Interviewer: A leucine in one of the target's loops sits against a tryptophan and an asparagine of our antibody Fv. The target is a DUF6894 domain-containing protein from the Rhizobium/Agrobacterium group.

Target sequence: MTRYFFQIRRGGVTITDEEGDEFDSIDEAHANAIRAVRELLAARIKNGAMILDEHMEIRDETGALVVAVSFHDVIKRHLGR

Starting binder: VH: QVQLVQSGAEVKKPGSSVKVSCKASGYSIDYGSIHWVRQAPGQGLEWMGWINPSVDETQYNEKFKGRVTITADKSTSTAYMELSSLRSEDTAVYYCARALGAIDYWGQGTTVTVSS VL: DIQMTQSPSSLSASVGDRVTITCKASQNIRTGVAWYQQKPGKAPKSLISSASSLKSGVPSRFSGSGSGTDFTLTISSLQPEDFATYFCQQHKGDLYTFGQGTKVEIK

Predicted complex (target, then binder):
């Protein structure tokens, strides 16, 4: 189990994740981030909000950036092209 | 098996620019970050910066800010490092490297020689 | 910037010796240290990340320890193929810094 932290970058604003969560691998943490981004995107669409150019960062316990997930790339997968 | 293959050696004049390529295979370039590290003859390793290709985000060593540009092309799985206003002290081997937090795989290196 | 200071800058040792290389960070970096091995004319190889996590395929004679500011790479029984230069690197956050390196030579 490794603790990963999921923070959101939106323009110049960062929404940090101080608690993190534990996963067996970075692949599992990455899949969790994609699901979380889908949920955030669904809420934006439901509320009539714009999908902005933002992303979720996965960071490890050292604070190093491991992987990032683009909101635009996640929504693009659902657009059929 | 993760592989990073770099472009060939370059000889440049002072004041010019160099652009080194780094082609990734064996994984998705969207996964993790690509770092650039150089090593002058007989010297240690010097970190230059990184790019996270999935979101096109970069960080640079302040020493090189204004002279270095790191980019990536996801469609070709290739990262690039461009260093401008070359000086003789920029003569070095330039490495690309993948990181998932820490660096875990290195390219073979590209020798750049800056001479008048 | 976080500075990384390695010691010693070089050492001579015999096959079978226990070798210890230290690295000091200028500020607390928790466990954000990696170690690399480099032989002449070759790219570096990753040995250890996060202070103590051994990369797959690296011999178990290599180990890392430490947290905060003081970090150690240990080779428990030096082998002929271990003659190389070793680098520590901090990888806390977005900025990365290498130590100056430690050259390990055969006596």
């Amino acid at each position: 189990m490794t603790r990963y932290f999921f923070q959101i970058r939106r323009g110049g604003v960062t929404i940090t994740d101080e608690e993190g969560d534990e996963f067996d691998s970075i692949d599992e943490a990455h899949a969790n981030a994609i699901r979380a981004v889908r949920e955030l995107l669904a809420a934006r669409i439901k509320n009539g909000a714009m999908i902005l150019d933002e992303h979720m960062e996965i960071r490890d316990e050292t604070g190093a950036l491991v992987v990032a997930v683009s909101f635009h790339d996640v929504i693009k997968r659902h657009l059929g092209r | 098996q993760v592989q990073l293959v770099q472009s060939g050696a370059e000889v440049k004049k002072p004041g010019s620019s160099v652009k080194v390529s780094c082609k990734a295979s064996g994984y998705s370039i969207d996964y993790g970050s690509i770092h650039w590290v150089r090593q002058a003859p007989g010297q240690g390793l010097e970190w230059m910066g990184w790019i996270n290709p999935s979101v096109d985000e970069t960080q640079y060593n302040e020493k090189f800010k204004g002279r270095v540009t790191i980019t990536a092309d996801k469609s070709t799985s290739t990262a690039y490092m461009e260093l401008s206003s070359l000086r003789s002290e920029d003569t070095a081997v330039y490495y690309c490297a993948r990181a998932l937090g820490a660096i875990d795989y290195w390219g073979q290196g590209t020798t750049v020689t800056v001479s008048s | 910037d976080i500075q990384m200071t390695q010691s010693p800058s070089s050492l001579s040792a015999s096959v079978g010796d226990r070798v210890t290389i230290t690295c000091k960070a200028s500020q607390n970096i928790r466990t954000g240290v990696a170690w690399y091995q480099q032989k002449p004319g070759k790219a570096p190889k990753s040995l250890i990340s996060s202070a103590s996590s051994l990369k797959s395929g690296v011999p178990s004679r290599f180990s890392g320890s430490g947290s905060g500011t003081d970090f150690t790479l240990t080779i428990s029984s030096l082998q002929p193929e271990d003659f190389a230069t070793y680098f520590c690197q901090q990888h806390k956050g977005d900025l990365y810094t290498f130590g100056q390196g430690t050259k390990v030579e055969i006596k």

How should we read the trials?

Designer: Every structure and shift in binding here is a computational prediction, not an observation. HC and LC mark the binder's heavy and light chains, each numbered sequentially. The parent is the best design so far.

Interviewer: Compared with the start, do HC Y31D, G32N and S54N together improve binding?

Designer: No, predicted binding declines. HC Y31 lay against target I26, H30 and V67 and hydrogen-bonded to D27, HC S54 bonded to target A68's backbone, and HC G32 grazed target V66 and V67. The variant has no reliable pose, and no change can be blamed alone.

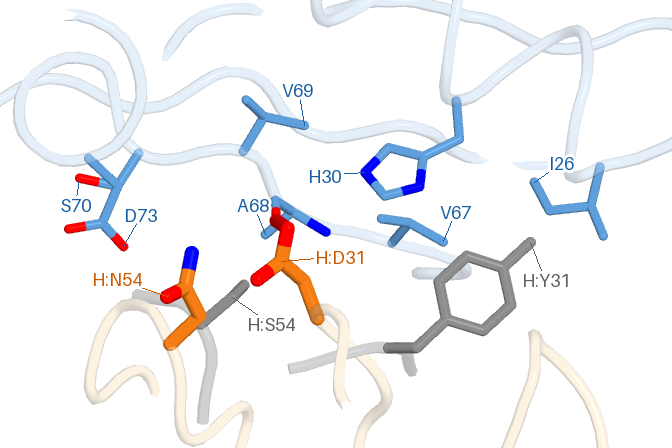
HC Y31D and S54N near target I26, H30, V67 and A68, with old side chains gray, new ones orange and target residues blue. Only one of the repeated predictions is pictured each time, with dashes for its possible hydrogen bonds; only those that persist from model to model count as bonds in the text.

Interviewer: Might HC Y31F be expected to bind more poorly?

Designer: No, it should bind far better, and it becomes the parent. This CDR-H1 ring still rests on target I26, H30 and V67, but the hydrogen bond to D27 goes. Perhaps that bond never repaid the cost of taking the hydroxyl out of water.

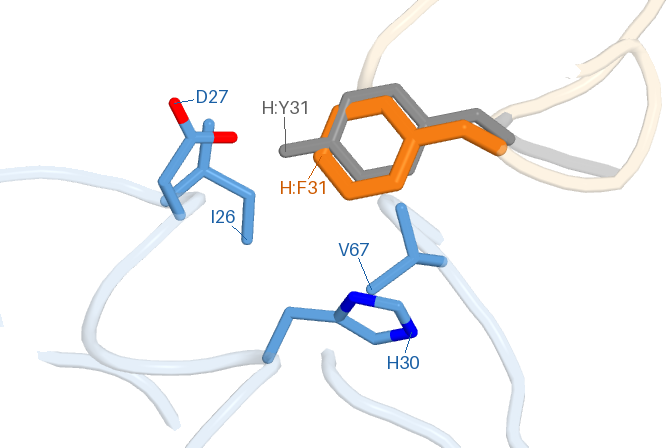
HC Y31F with target I26, D27, H30 and V67.

Interviewer: Is HC A99N an upgrade?

Designer: No, a large predicted downgrade. The CDR-H3 alanine only brushed target V66, and with asparagine the model cannot place the binder confidently. A larger, polar group may not fit there.

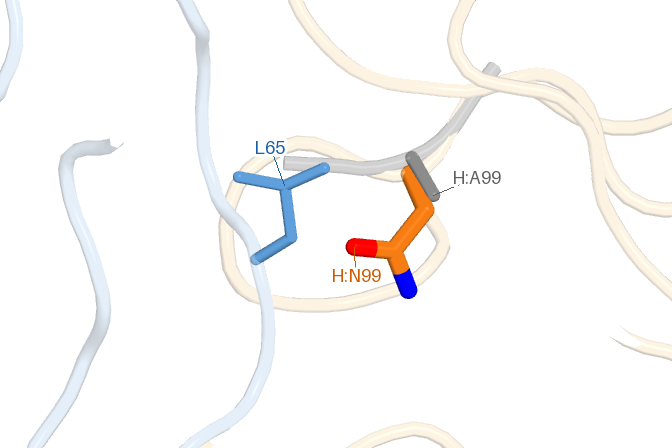
HC A99N beside target L65.

Interviewer: Do HC G32N, HC E57A and LC Y96F leave binding better or worse?

Designer: Much worse, by prediction. HC E57 formed a salt bridge with target R9, which alanine cannot make, while HC G32 and LC Y96 touched the target only lightly. Without a dependable pose, their effects can't be separated.

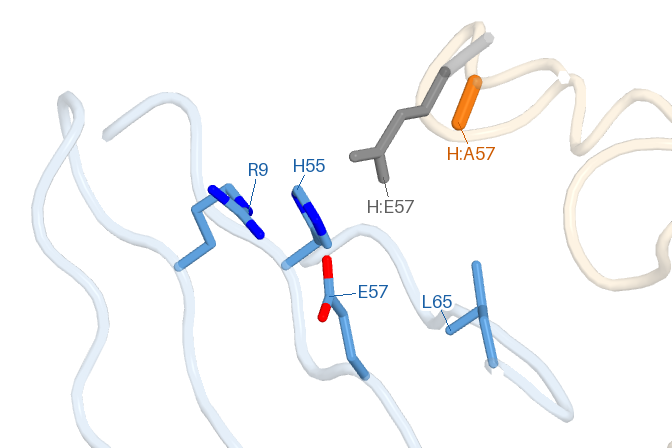
HC E57A among target R9, H55, E57 and L65.

Interviewer: Does HC N52I compromise binding?

Designer: Yes, severely in the model. Like asparagine, isoleucine contacts target L65, but HC W50 no longer does. HC G32 gains a backbone hydrogen bond with target V66, and HC D30 stops crowding the like charge of target D73. I infer that the branched side chain shifts the fit at a net cost.

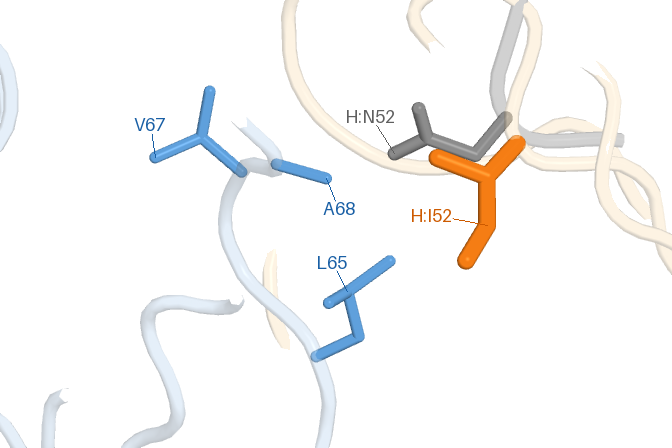
HC N52I with target L65, V67 and A68.

Interviewer: Against the parent, does LC S50E improve binding?

Designer: No, it is predicted to decline. The CDR-L2 serine just reached target T62. Glutamate presses against it but brings a negative charge near target D60, and repulsion probably outweighs the added contact.

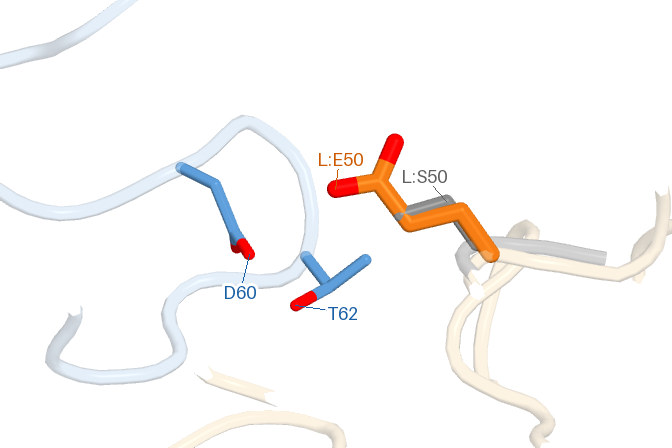
LC S50E near target D60 and T62.

Interviewer: Would you expect poorer binding from HC G32S, HC N52Y and LC G32R?

Designer: Yes, far poorer binding is expected. HC N52 met target L65, while the HC and LC glycines skimmed target V66 and T62, respectively. All the replacements are larger, so crowding is plausible, but no trustworthy pose emerges.

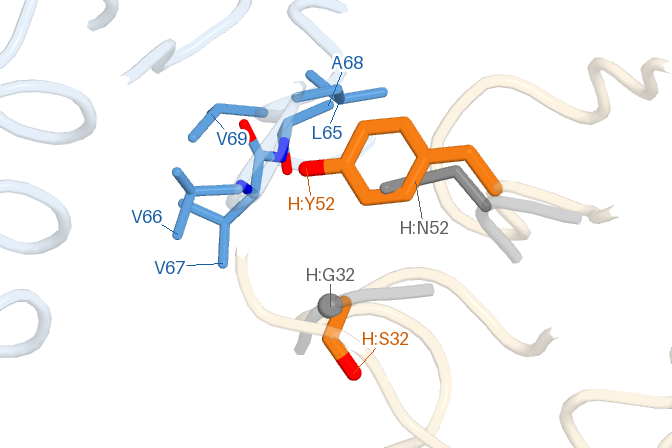
HC N52Y and G32S, laid onto the parent's pose, beside target L65 through V69.

Interviewer: Is HC F31I an upgrade?

Designer: No, a steep predicted downgrade. The ring spanned target I26, H30 and V67, and isoleucine leaves the pose uncertain. Both are hydrophobic, so the patch seems to need a flat aromatic shape too.

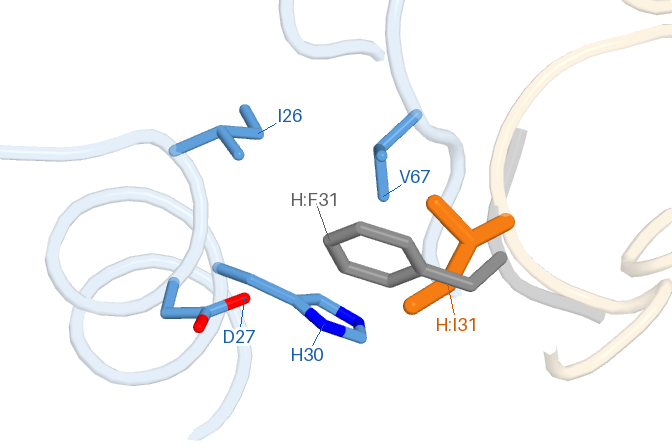
HC F31I with target I26, D27, H30 and V67.

Interviewer: Tell me whether HC L100H binds better or worse.

Designer: Far worse, the model says. The CDR-H3 leucine nestled against target V66, and histidine yields no convincing pose. A polar ring is probably a poor partner for that valine.

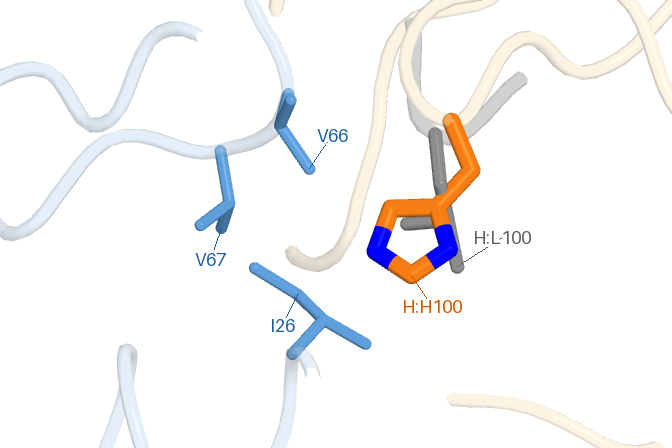
HC L100H near target I26, V66 and V67.

Interviewer: Does HC V55I compromise binding?

Designer: No, it's a predicted improvement and the new parent. Both side chains lie on target strand residues H55, A68 and S70. Isoleucine keeps valine's branching and adds a carbon, which may fill the space more snugly.

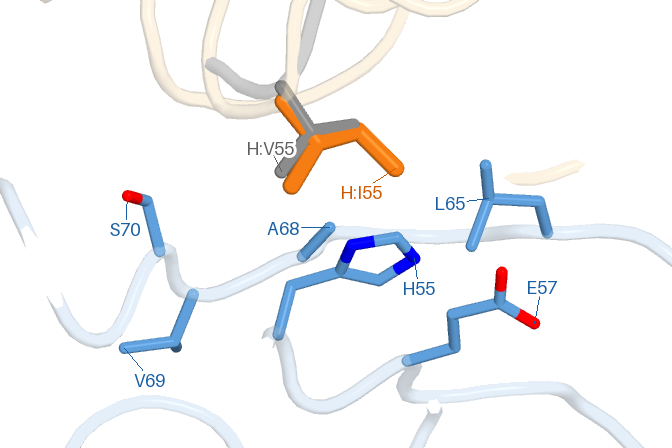
HC V55I with target H55, A68 and S70.

Interviewer: Does LC R30K improve on that parent?

Designer: No, predicted binding is on a par, so the parent stays. The CDR-L1 arginine hydrogen-bonded to target E61's backbone, whereas lysine hardly reaches it. That bond apparently contributes little.

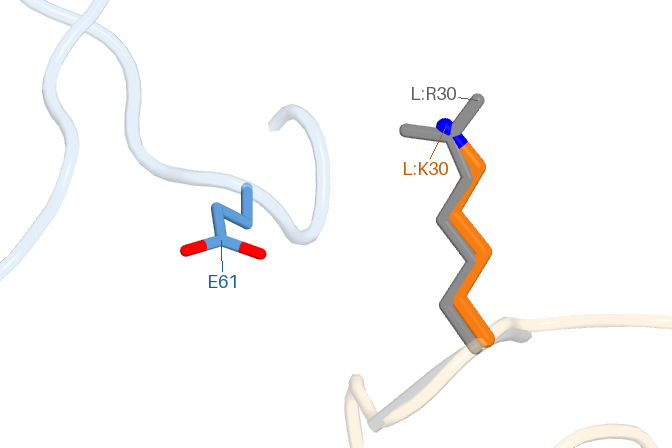
LC R30K beside target E61.

Interviewer: Might HC E57D with LC K92G and G93S bind more poorly?

Designer: Yes, it should be much poorer. The shorter aspartate loses the salt bridge to target R9. In CDR-L3, G92 grazes target T62 as lysine did, but S93 gives up glycine's light contact with target T62 through L65. LC H91 also loses its hydrogen bond to target T62. Any of these could contribute.

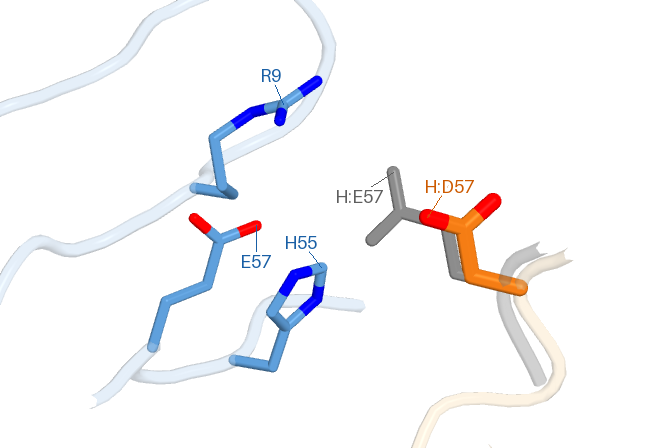
HC E57D near target R9, H55 and E57.

Interviewer: Are HC D30G, HC F31L and LC D94E an upgrade together?

Designer: No, a major predicted downgrade. Glycine removes a like charge near target D73, but leucine replaces the ring on target I26, H30 and V67, and glutamate lengthens the partner of target R59. The pose is unresolved, though losing the ring is a reasonable suspect given HC F31I.

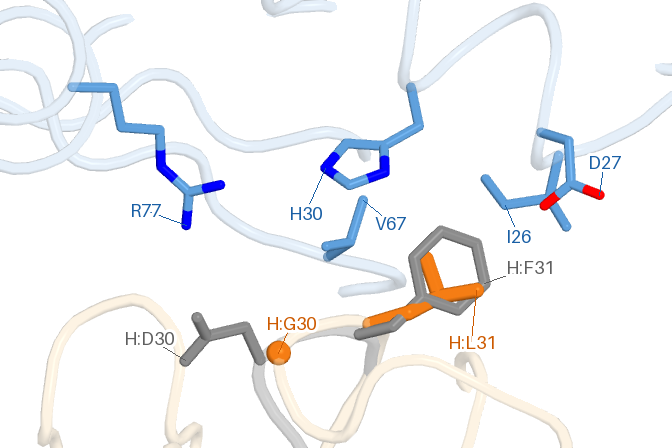
HC F31L and D30G with target I26, H30, V67 and R77.

Interviewer: Does LC K92F leave binding better or worse?

Designer: Worse, as modelled. Lysine scarcely met target T62, while phenylalanine packs against it. The contacts don't explain the decline.

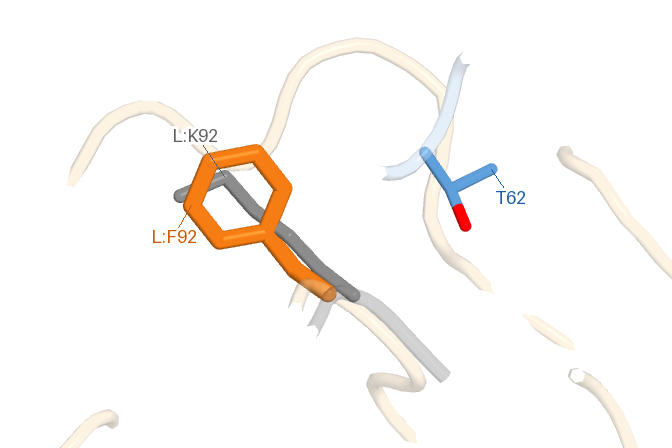
LC K92F beside target T62.

Interviewer: Does LC D94Q compromise binding?

Designer: Yes, the prediction is weaker binding. Aspartate paired with target R59, and neutral glutamine finds no lasting partner. HC W50's contact with target L65 and LC H91's hydrogen bond to target T62 also go, suggesting that the salt bridge steadies the surrounding interface.

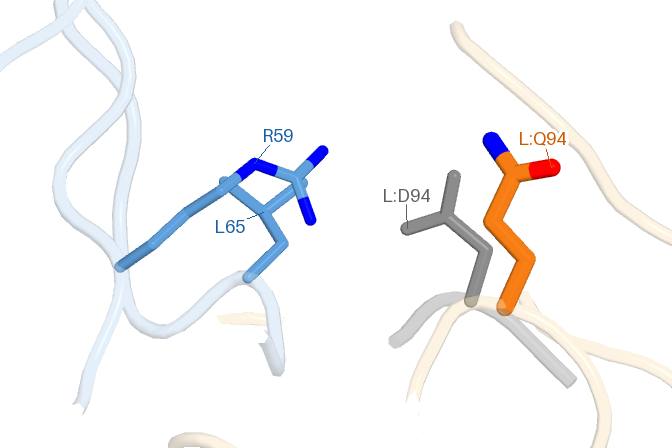
LC D94Q near target R59 and L65.

Interviewer: Do HC E57K, LC R30K and LC K92F together improve on the parent?

Designer: Yes, predicted binding improves, and all three carry forward. HC E57 paired with target R9 but sat near the target's own E57. Lysine now pairs with target E57, though it lies near positive R9 and R59. As before, LC K30 hardly reaches target E61, and LC F92 rests on target T62. Alone, those LC changes were neutral and harmful respectively, which points to the charge reversal, but no trial isolates it.

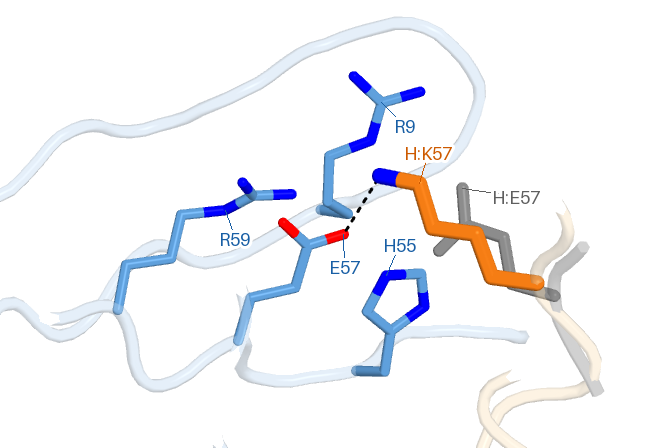
HC E57K among target R9, H55, E57 and R59.

Interviewer: Should HC F31L, N52L and A99V bind more poorly?

Designer: Yes, far poorer binding is expected. They alter the ring on target I26, H30 and V67, the contact with L65 and the light touch on V66, and no credible pose remains. Each position also fared badly with a different single change, so the blame may be shared.

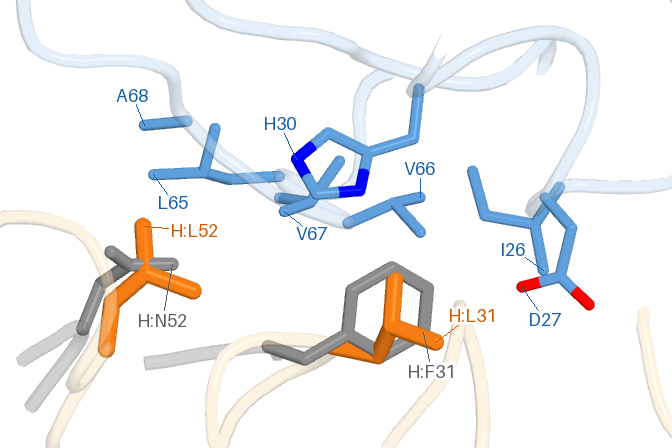
HC F31L and N52L with target I26, H30, L65 and V67.

Interviewer: Which design comes out best?

Designer: The one with HC Y31F, V55I and E57K plus LC R30K and K92F. It is predicted to bind far better than the start, with a confidently modelled interface.

Its sequence is: VH: QVQLVQSGAEVKKPGSSVKVSCKASGYSIDFGSIHWVRQAPGQGLEWMGWINPSIDKTQYNEKFKGRVTITADKSTSTAYMELSSLRSEDTAVYYCARALGAIDYWGQGTTVTVSS VL: DIQMTQSPSSLSASVGDRVTITCKASQNIKTGVAWYQQKPGKAPKSLISSASSLKSGVPSRFSGSGSGTDFTLTISSLQPEDFATYFCQQHFGDLYTFGQGTKVEIK

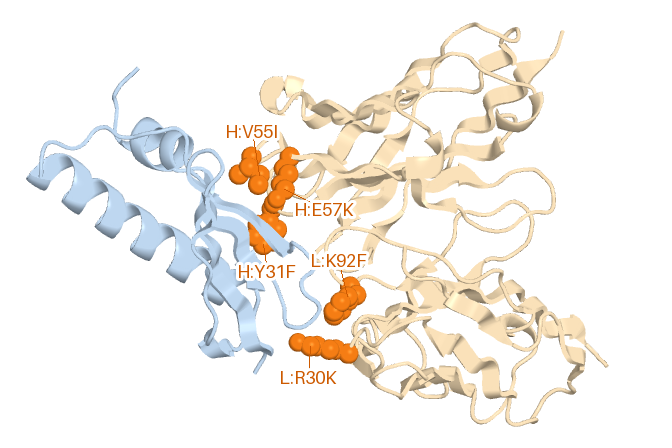
The whole final complex, with the target pale blue, the binder pale orange and side chains that differ from the start as orange spheres.

Interviewer: So what does this target want from a binder?

Designer: The predictions favor an aromatic ring without a hydroxyl at HC 31, over target I26, H30 and V67. They favor isoleucine at HC 55 against target H55, A68 and S70, leucine at HC 100 on target V66, and HC W50 and N52 around target L65. Among charges, they support aspartate at LC 94 for target R59 and, less certainly, lysine at HC 57 for target E57.

They argue against losing the HC 31 ring, enlarging HC A99 or N52, putting histidine at HC 100 and placing an acid near target D60. HC G32 is probably best left small, though it changes only alongside other residues. Extra contact with target T62 is not by itself a predicted gain.